Target, a DUF4397 domain-containing protein from Kribbella, possibly a single domain of it: MDGQDSGVPVDAVRAGPGQFRLAAERVEIDLLFATGGQTFRVISRPVDIGSGRYLVTVAVVAGPGAGSQLTVQVQVGSRLNRGRP

Starting minibinder, 93 residues: SISADDLAELFGPAKPKKDGKVPVAVGIKTKSPEDQEKAKEAMVKVMKELGGGKLLDLDNITEEQLKEFKEKLKKYFKDNNIKVTKFIIVRYN

Predicted complex (target, then binder):
């Protein structure tokens, strides 16, 4: 649905194919992952907040709300949906 | 935008609950993108304040600590003029 009409390409509303298991060395700027019909890119230096958690700021690069940002946590060892470049 | 269920998926599988402690995950969206980094920094600062110099362990947080975390973080946002449009806390039970 493009009710917001944020200019999101059709490909961008889909999560990438497959999943990957998040390794600590992959928690860096430019990491891509998808959930909820959105693709996110890590855009700030992750902060190690213990127990395999990293606090990251992400930009929505595809899907509803593209261009917006949010701060979330990611967990090493979790399965994330692959984001499309 | 991201829902609480979507945020929980980013965090991974549910962790074992310990006596009186409930693992949580937090998501923050600001009104302005340029404030997003400030919100991240605010979260770290509040976690350090409540953790006595170490970061508060969100995997082993009591209900009282969660209440304090929410109150201090919201006060920090207000005091620093950080406009938050979405503040999501997910509890794993």

The site is a surface made mostly of strands. The binder's first strand runs along target Thr71 and Gln73, its first helix lies near target Phe33, Thr35 and Val72, and its second helix covers target Val47, Ile49, Leu55 and Thr57. All structures and binding outcomes here are computed, and none has been tested by experiment.

With K29Q+Q36A, the complex is likely tighter than with the starting design. Binder Gln29 rests against target Leu70, which Lys29 only grazed. Binder Ala36 gives up the glutamine's side-chain contacts but keeps a backbone hydrogen bond to target Thr71, and binder Thr30 now pairs its backbone with target Gln69. Less bulk at 36 may let the strands close up, although neither replacement is isolated. Both carry forward.

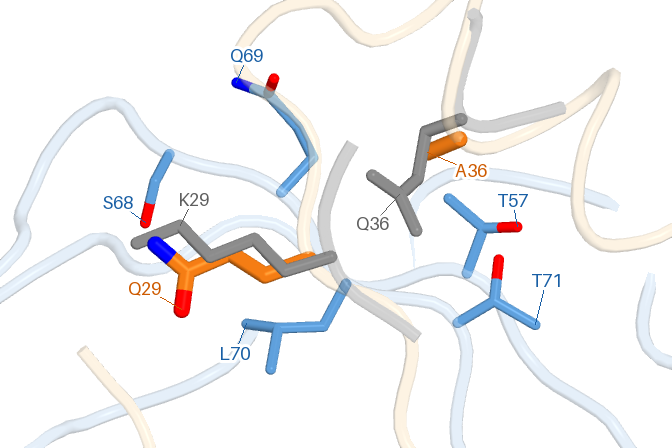
Q36A and K29Q near target Gln69, Leu70 and Thr71, with old side chains gray, new ones orange and target residues blue. The close-ups each come from a single predicted structure, whose polar contacts are dashed; the text follows the consensus of the predictions, so the two can differ.

The prediction for D6L+L7K+V44Y+L58Y is a large setback. Binder Tyr44 gains packing against target Val47 and Ile49, and Tyr58 against target Gln73. However, binder Lys7 loses the leucine's contact with target Val72, and binder Val26 loses its backbone hydrogen bond to target Gln73. A charge at a nonpolar contact is one plausible cost.

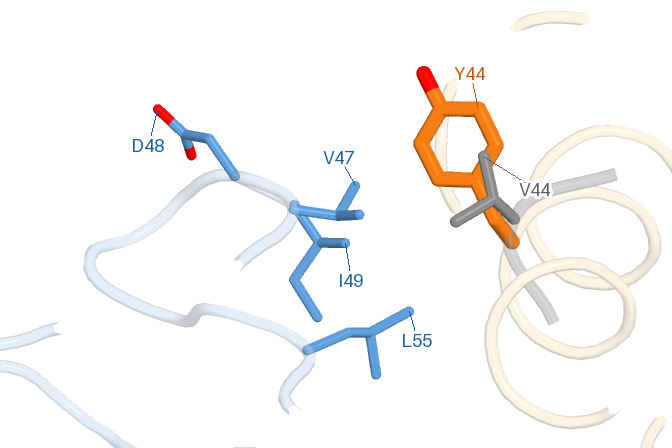
V44Y beside target Val47, Ile49 and Leu55.

If the binder takes on K15E+A36T+D57P+L58A, its engagement will likely be severely impaired. The running best has hydrogen bonds from binder Lys15, Ala36 and Leu58 to target Ser51, Thr71 and Arg53, respectively. The variant cannot be placed reliably on the target, so no contacts explain the result.

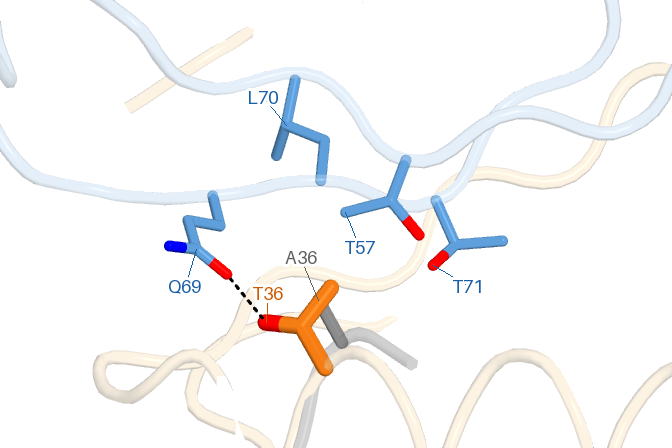
A36T with target Thr57, Gln69, Leu70 and Thr71.

The complex bearing G27A is likely no different in strength from the running best. Like the glycine, binder Ala27 only brushes target Thr71 and Val72. The methyl group seems to fit without adding much, and is not kept at this step.

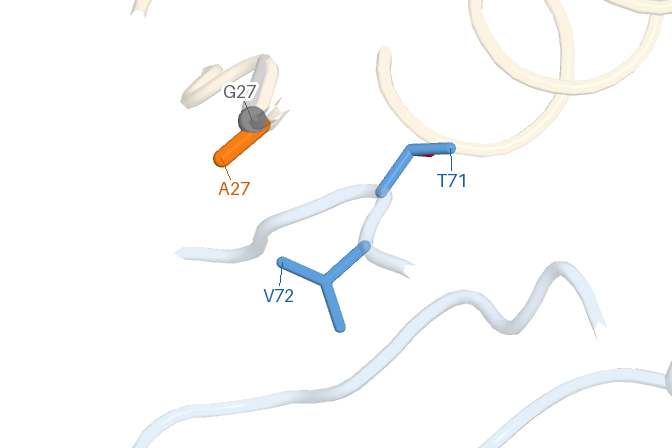
G27A beside target Thr71 and Val72.

V24L amounts to a predicted setback. Binder Leu24 keeps the backbone hydrogen bond to target Arg53 and adds one to target Gln73, but binder Phe11 and Leu58 lose contacts with that arginine. The longer side chain may displace its neighbors.

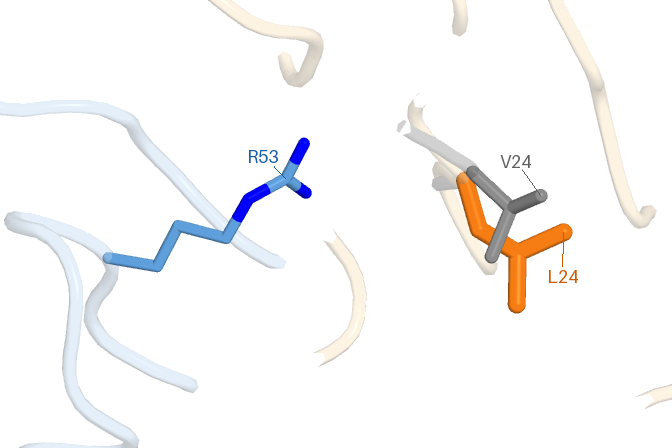
V24L beside target Arg53.

If the binder takes on A36P, engagement will likely be preserved. Binder Pro36 exchanges the alanine's hydrogen bond to target Thr71 for one to target Thr57, and sits against target Ile43 and Thr57. Gains and losses elsewhere appear to cancel, and Ala36 stays.

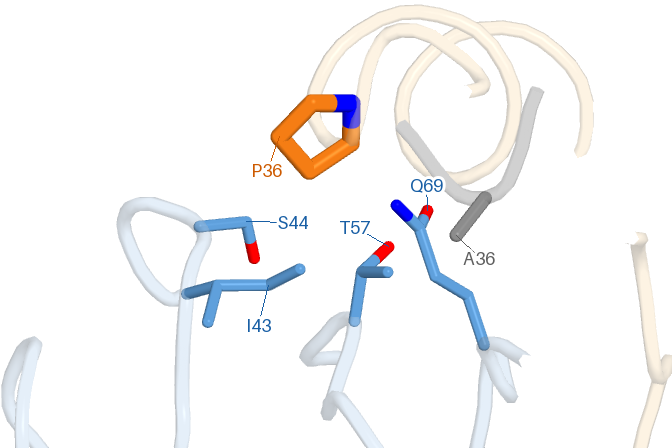
A36P near target Ile43, Thr57 and Gln69, with the old binder laid onto the new pose.

The complex with P13R is likely about as tight as with the running best. Neither proline nor arginine makes lasting contact from this binder loop, which probably explains the indifference. The replacement is dropped.

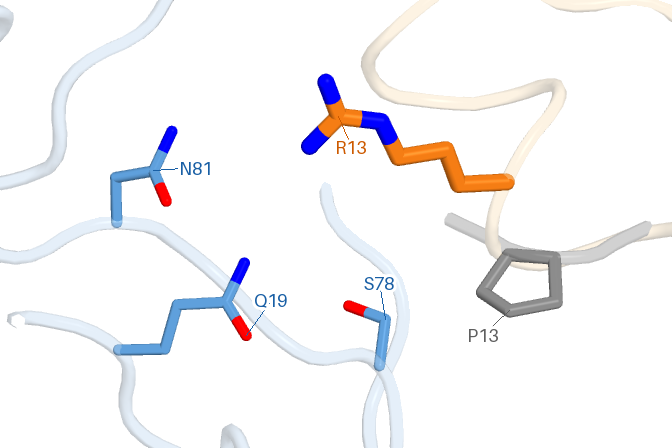
P13R with target Gln19, Ser78 and Asn81.

For K40Q, the prediction is an improvement. Binder Lys40 already hydrogen-bonds to target Ser44 and the backbone of target Arg45. Gln40 keeps these bonds and the packing on target Leu55 and Thr71, loses that on target Val47, and adds bonds to the side chain and backbone of target Thr57. An amide both donates and accepts hydrogen bonds, whereas the lysine amine only donates, which may suit this polar pocket. K40Q joins the running best.

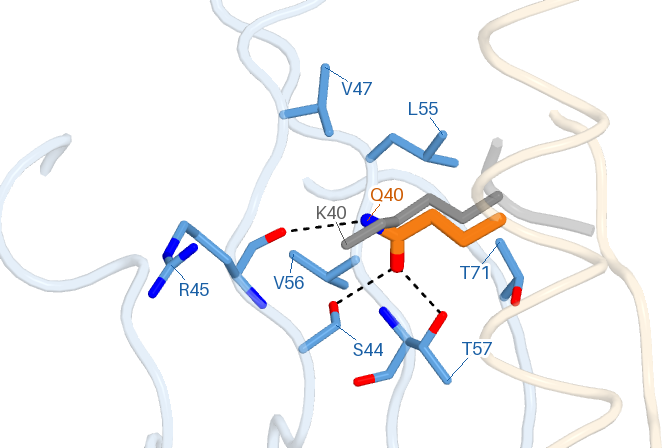
K40Q among target Ser44, Arg45, Leu55, Thr57 and Thr71.

If the binder takes on V26M+P33I+Q40M+L58I, engagement will likely be greatly impaired. Binder Met40 lies against a broad patch, including target Val47, Leu55 and Val56, but makes none of the glutamine's hydrogen bonds. Binder Met26 also loses the backbone bond to target Gln73. Either loss could outweigh the added packing.

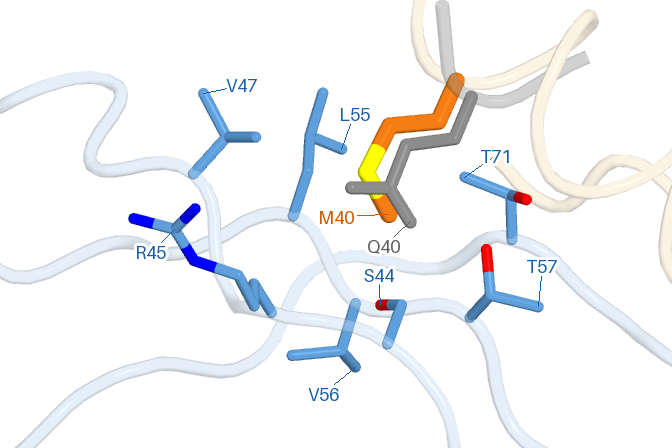
Q40M among target Ser44, Val47, Leu55 and Thr57.

The complex bearing P33Y is likely neither tighter nor looser. Binder Tyr33 keeps the proline's contact with target Gln69 and reaches target Ile43. The extra surface brings no evident benefit, so Pro33 remains.

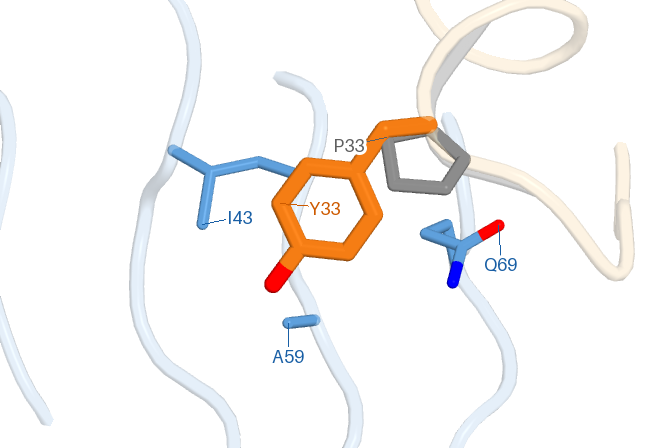
P33Y near target Ile43, Ala59 and Gln69.

The predicted result of S1F+D6L+F11L+L58N is a major setback. Binder Phe1 gains packing on target Pro64 and Gly65, and Leu6 on target Phe40, while Leu11 keeps the phenylalanine's partners. Binder Asn58 hydrogen-bonds to target Gln73, but binder Val26 loses its backbone bond there. Weaker strand pairing may contribute, though the contacts hardly explain so large a drop.

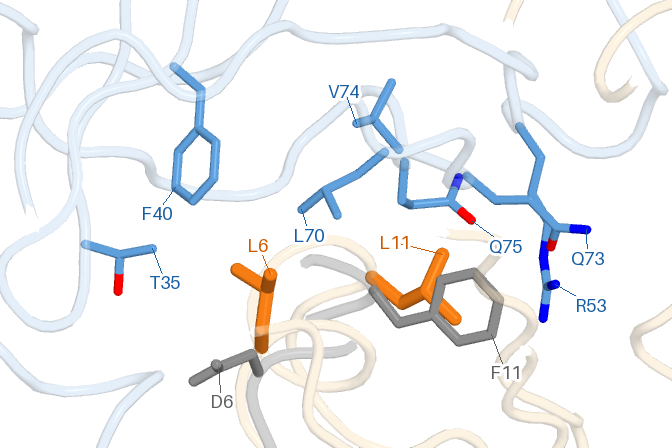
F11L and D6L with target Thr35, Phe40, Arg53 and Gln73.

If the binder takes on P13D+A14M+A25G+G27A, engagement will likely be enhanced. Binder Ala27 now packs against target Val72, and binder Asp6 gains a hydrogen bond to target Gln38. Binder Asp13, Met14 and Gly25 make little or no contact. Since G27A alone was neutral on an earlier design, the gain may come from the combination reseating the strand and first helix. All four replacements carry forward.

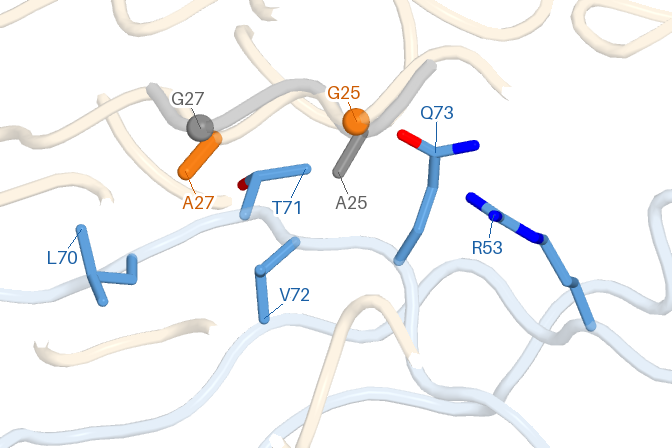
G27A and A25G along target Arg53, Thr71, Val72 and Gln73.

The complex with V26F is likely looser than with the running best. Binder Phe26 reaches target Leu55 and keeps a hydrogen bond to target Gln73, but loses the valine's backbone-to-backbone pairing with it. As with methionine earlier, a larger side chain seems to disturb the strand.

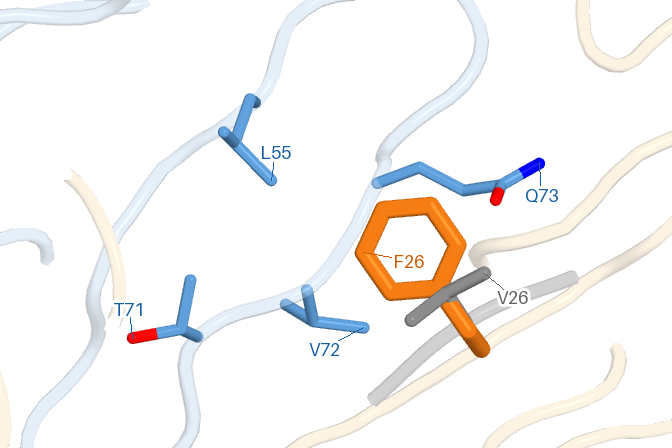
V26F beside target Leu55, Val72 and Gln73.

Q40I is a large predicted setback. Binder Ile40 contacts target Val47, Leu55 and Thr71, but the hydrogen bonds to target Ser44, Arg45 and Thr57 disappear. Because this replacement comes alone, it strongly suggests that nonpolar packing cannot substitute for those bonds.

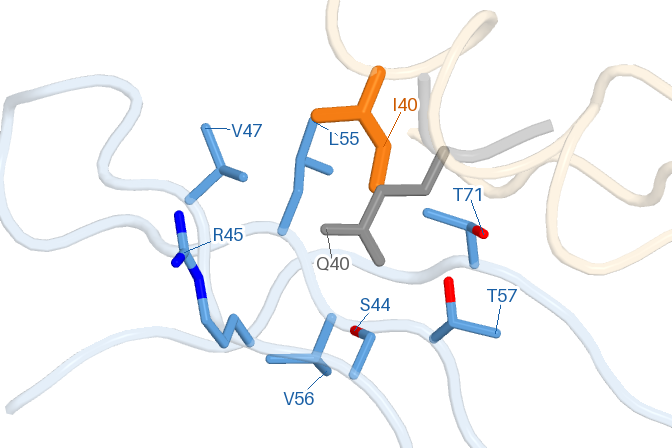
Q40I among target Ser44, Arg45, Val47, Leu55 and Thr57.

If the binder takes on P33K+Q40L+V44D+L58D, engagement will likely be sharply impaired. The binder shifts on the target, and its Leu40 offers only packing in the polar pocket. Binder Asp44 sets a charge against nonpolar target Val47, and Asp58 has no stable partner. The lost bonds and misplaced charge may both contribute.

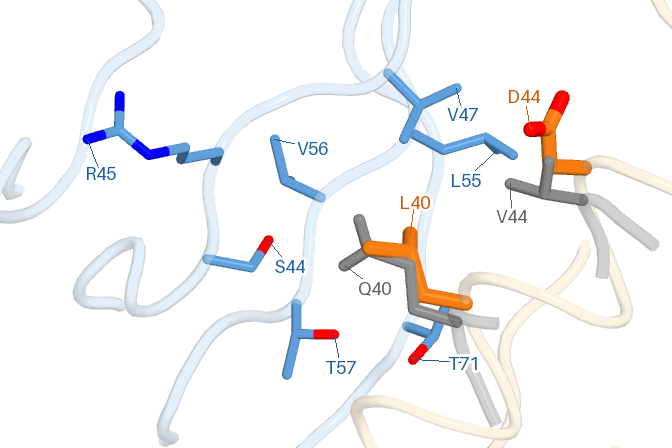
Q40L and V44D near target Ser44, Val47, Leu55 and Thr57.

The complex bearing M47W+D59E is likely much looser. Binder Trp47 keeps the contact with target Ile49 and adds target Leu55, but binder Glu59 loses the aspartate's salt bridge to target Arg53. The charge is unchanged, so side-chain length may matter, although the tryptophan's bulk could also be responsible.

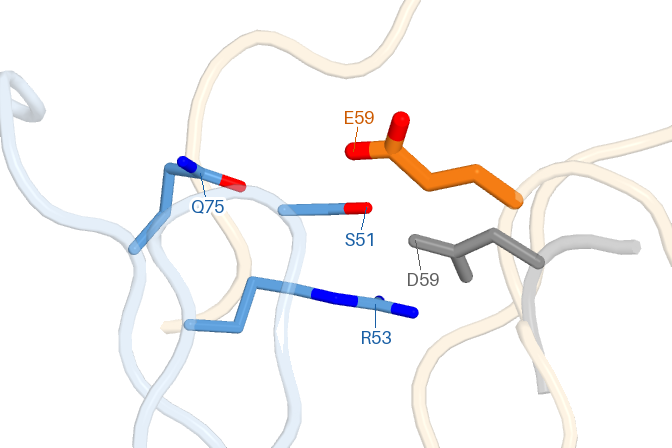
D59E near target Ser51, Arg53 and Gln75.

S32A+L55M comes out as a neutral change in predicted binding and is not kept. Binder Ala32 retains the backbone hydrogen bond to target Gln69, which needs no hydroxyl. Binder Met55 covers target Ile49 as the leucine did. Binder Val26 loses its backbone pairing with target Gln73, so that loss alone is not always costly.

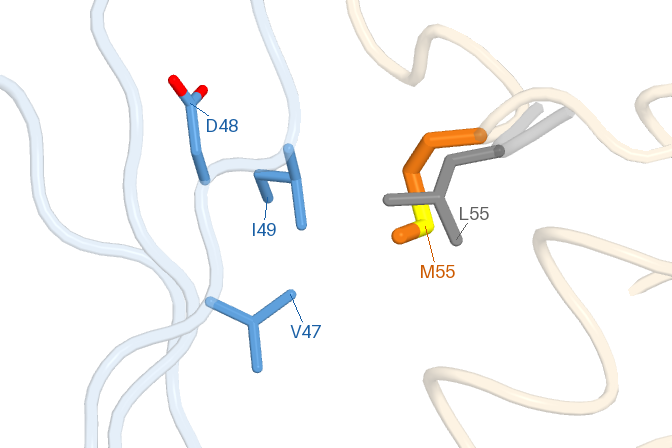
L55M beside target Val47, Asp48 and Ile49.

If the binder takes on Q29K+K31Y, engagement will likely be impaired. Binder Lys29 loses the glutamine's hydrogen bond to target Ser68 and its packing on target Ser68 and Leu70. Binder Tyr31 gains contact with that serine, apparently without compensating. This agrees with the first step in favoring Gln29, again without isolating it.

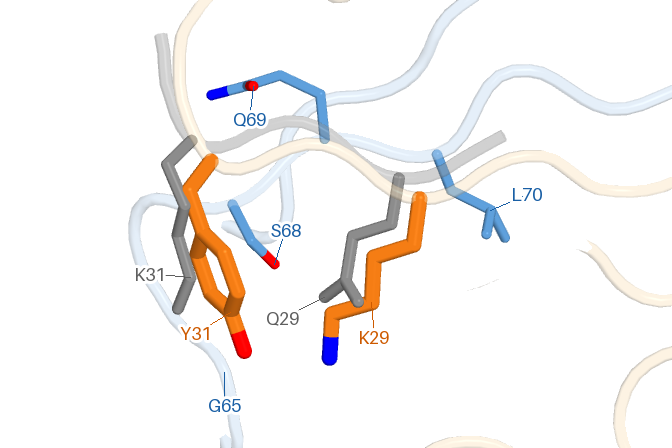
Q29K and K31Y near target Ser68, Gln69 and Leu70.

The complex with F11Y+I28F+Q40A+L55R is likely far looser than with the running best. The binder moves, and its Ala40 only contacts target Val47, leaving the glutamine's hydrogen bonds unmade. Binder Phe28 keeps the backbone pairing with target Thr71, Tyr11 bonds to the backbone of target Gln73, and Arg55 brings a charge beside target Ile49. The emptied pocket is a likely contributor.

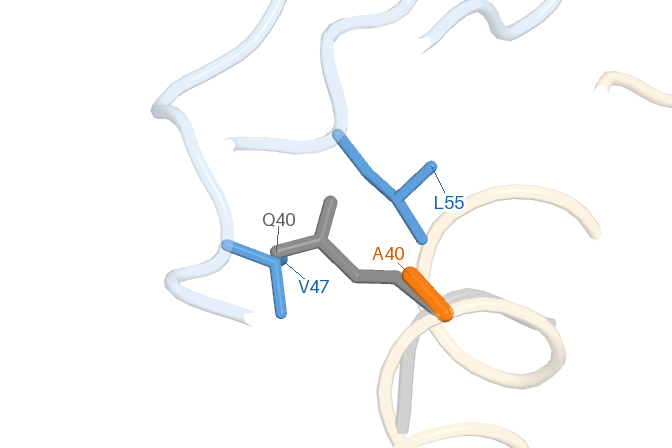
Q40A near target Val47 and Leu55, with the old binder laid onto the new pose.

The best design overall carries P13D+A14M+A25G+G27A+K29Q+Q36A+K40Q. It has a confidently modelled interface and is predicted to bind far better than the start: SISADDLAELFGDMKPKKDGKVPVGVAIQTKSPEDAEKAQEAMVKVMKELGGGKLLDLDNITEEQLKEFKEKLKKYFKDNNIKVTKFIIVRYN

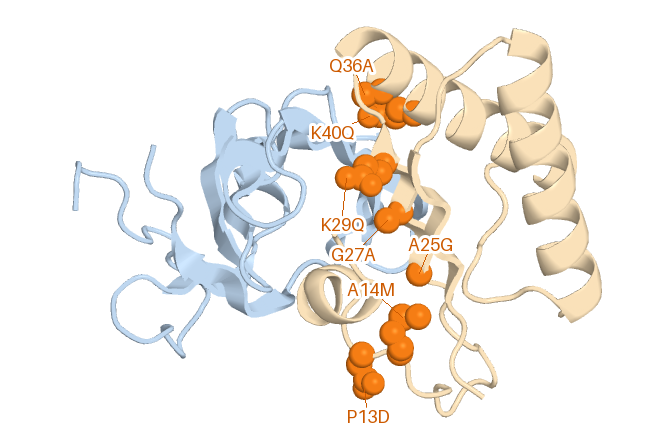
The final complex, with the target pale blue, the binder pale orange and side chains that differ from the start as orange spheres.

The predictions favor a binder strand whose residues 26, 28 and 30 pair through their backbones with target Gln73, Thr71 and Gln69. Along it they favor valine over larger residues at 24 and 26 and, with less certainty, alanine at 27 and glutamine at 29. The clearest preference is glutamine at binder position 40, hydrogen-bonded to target Ser44, Arg45 and Thr57, with a compact residue at 36 nearby.

Around this core, the favored designs keep nonpolar side chains at binder 2, 7, 10 and 11 over the patch that includes target Phe33, Leu70 and Val72, and at binder 43, 44, 47 and 55 over target Leu55, Val47 and Ile49. They also keep binder Asp59 paired with target Arg53. Binder positions 13 and 33 appear tolerant. The predictions chiefly argue against a nonpolar residue at 40 and against bulk that trades hydrogen bonds for packing. Charges on the nonpolar patches and replacements of binder Leu58 also fare poorly, though they appear only in combinations.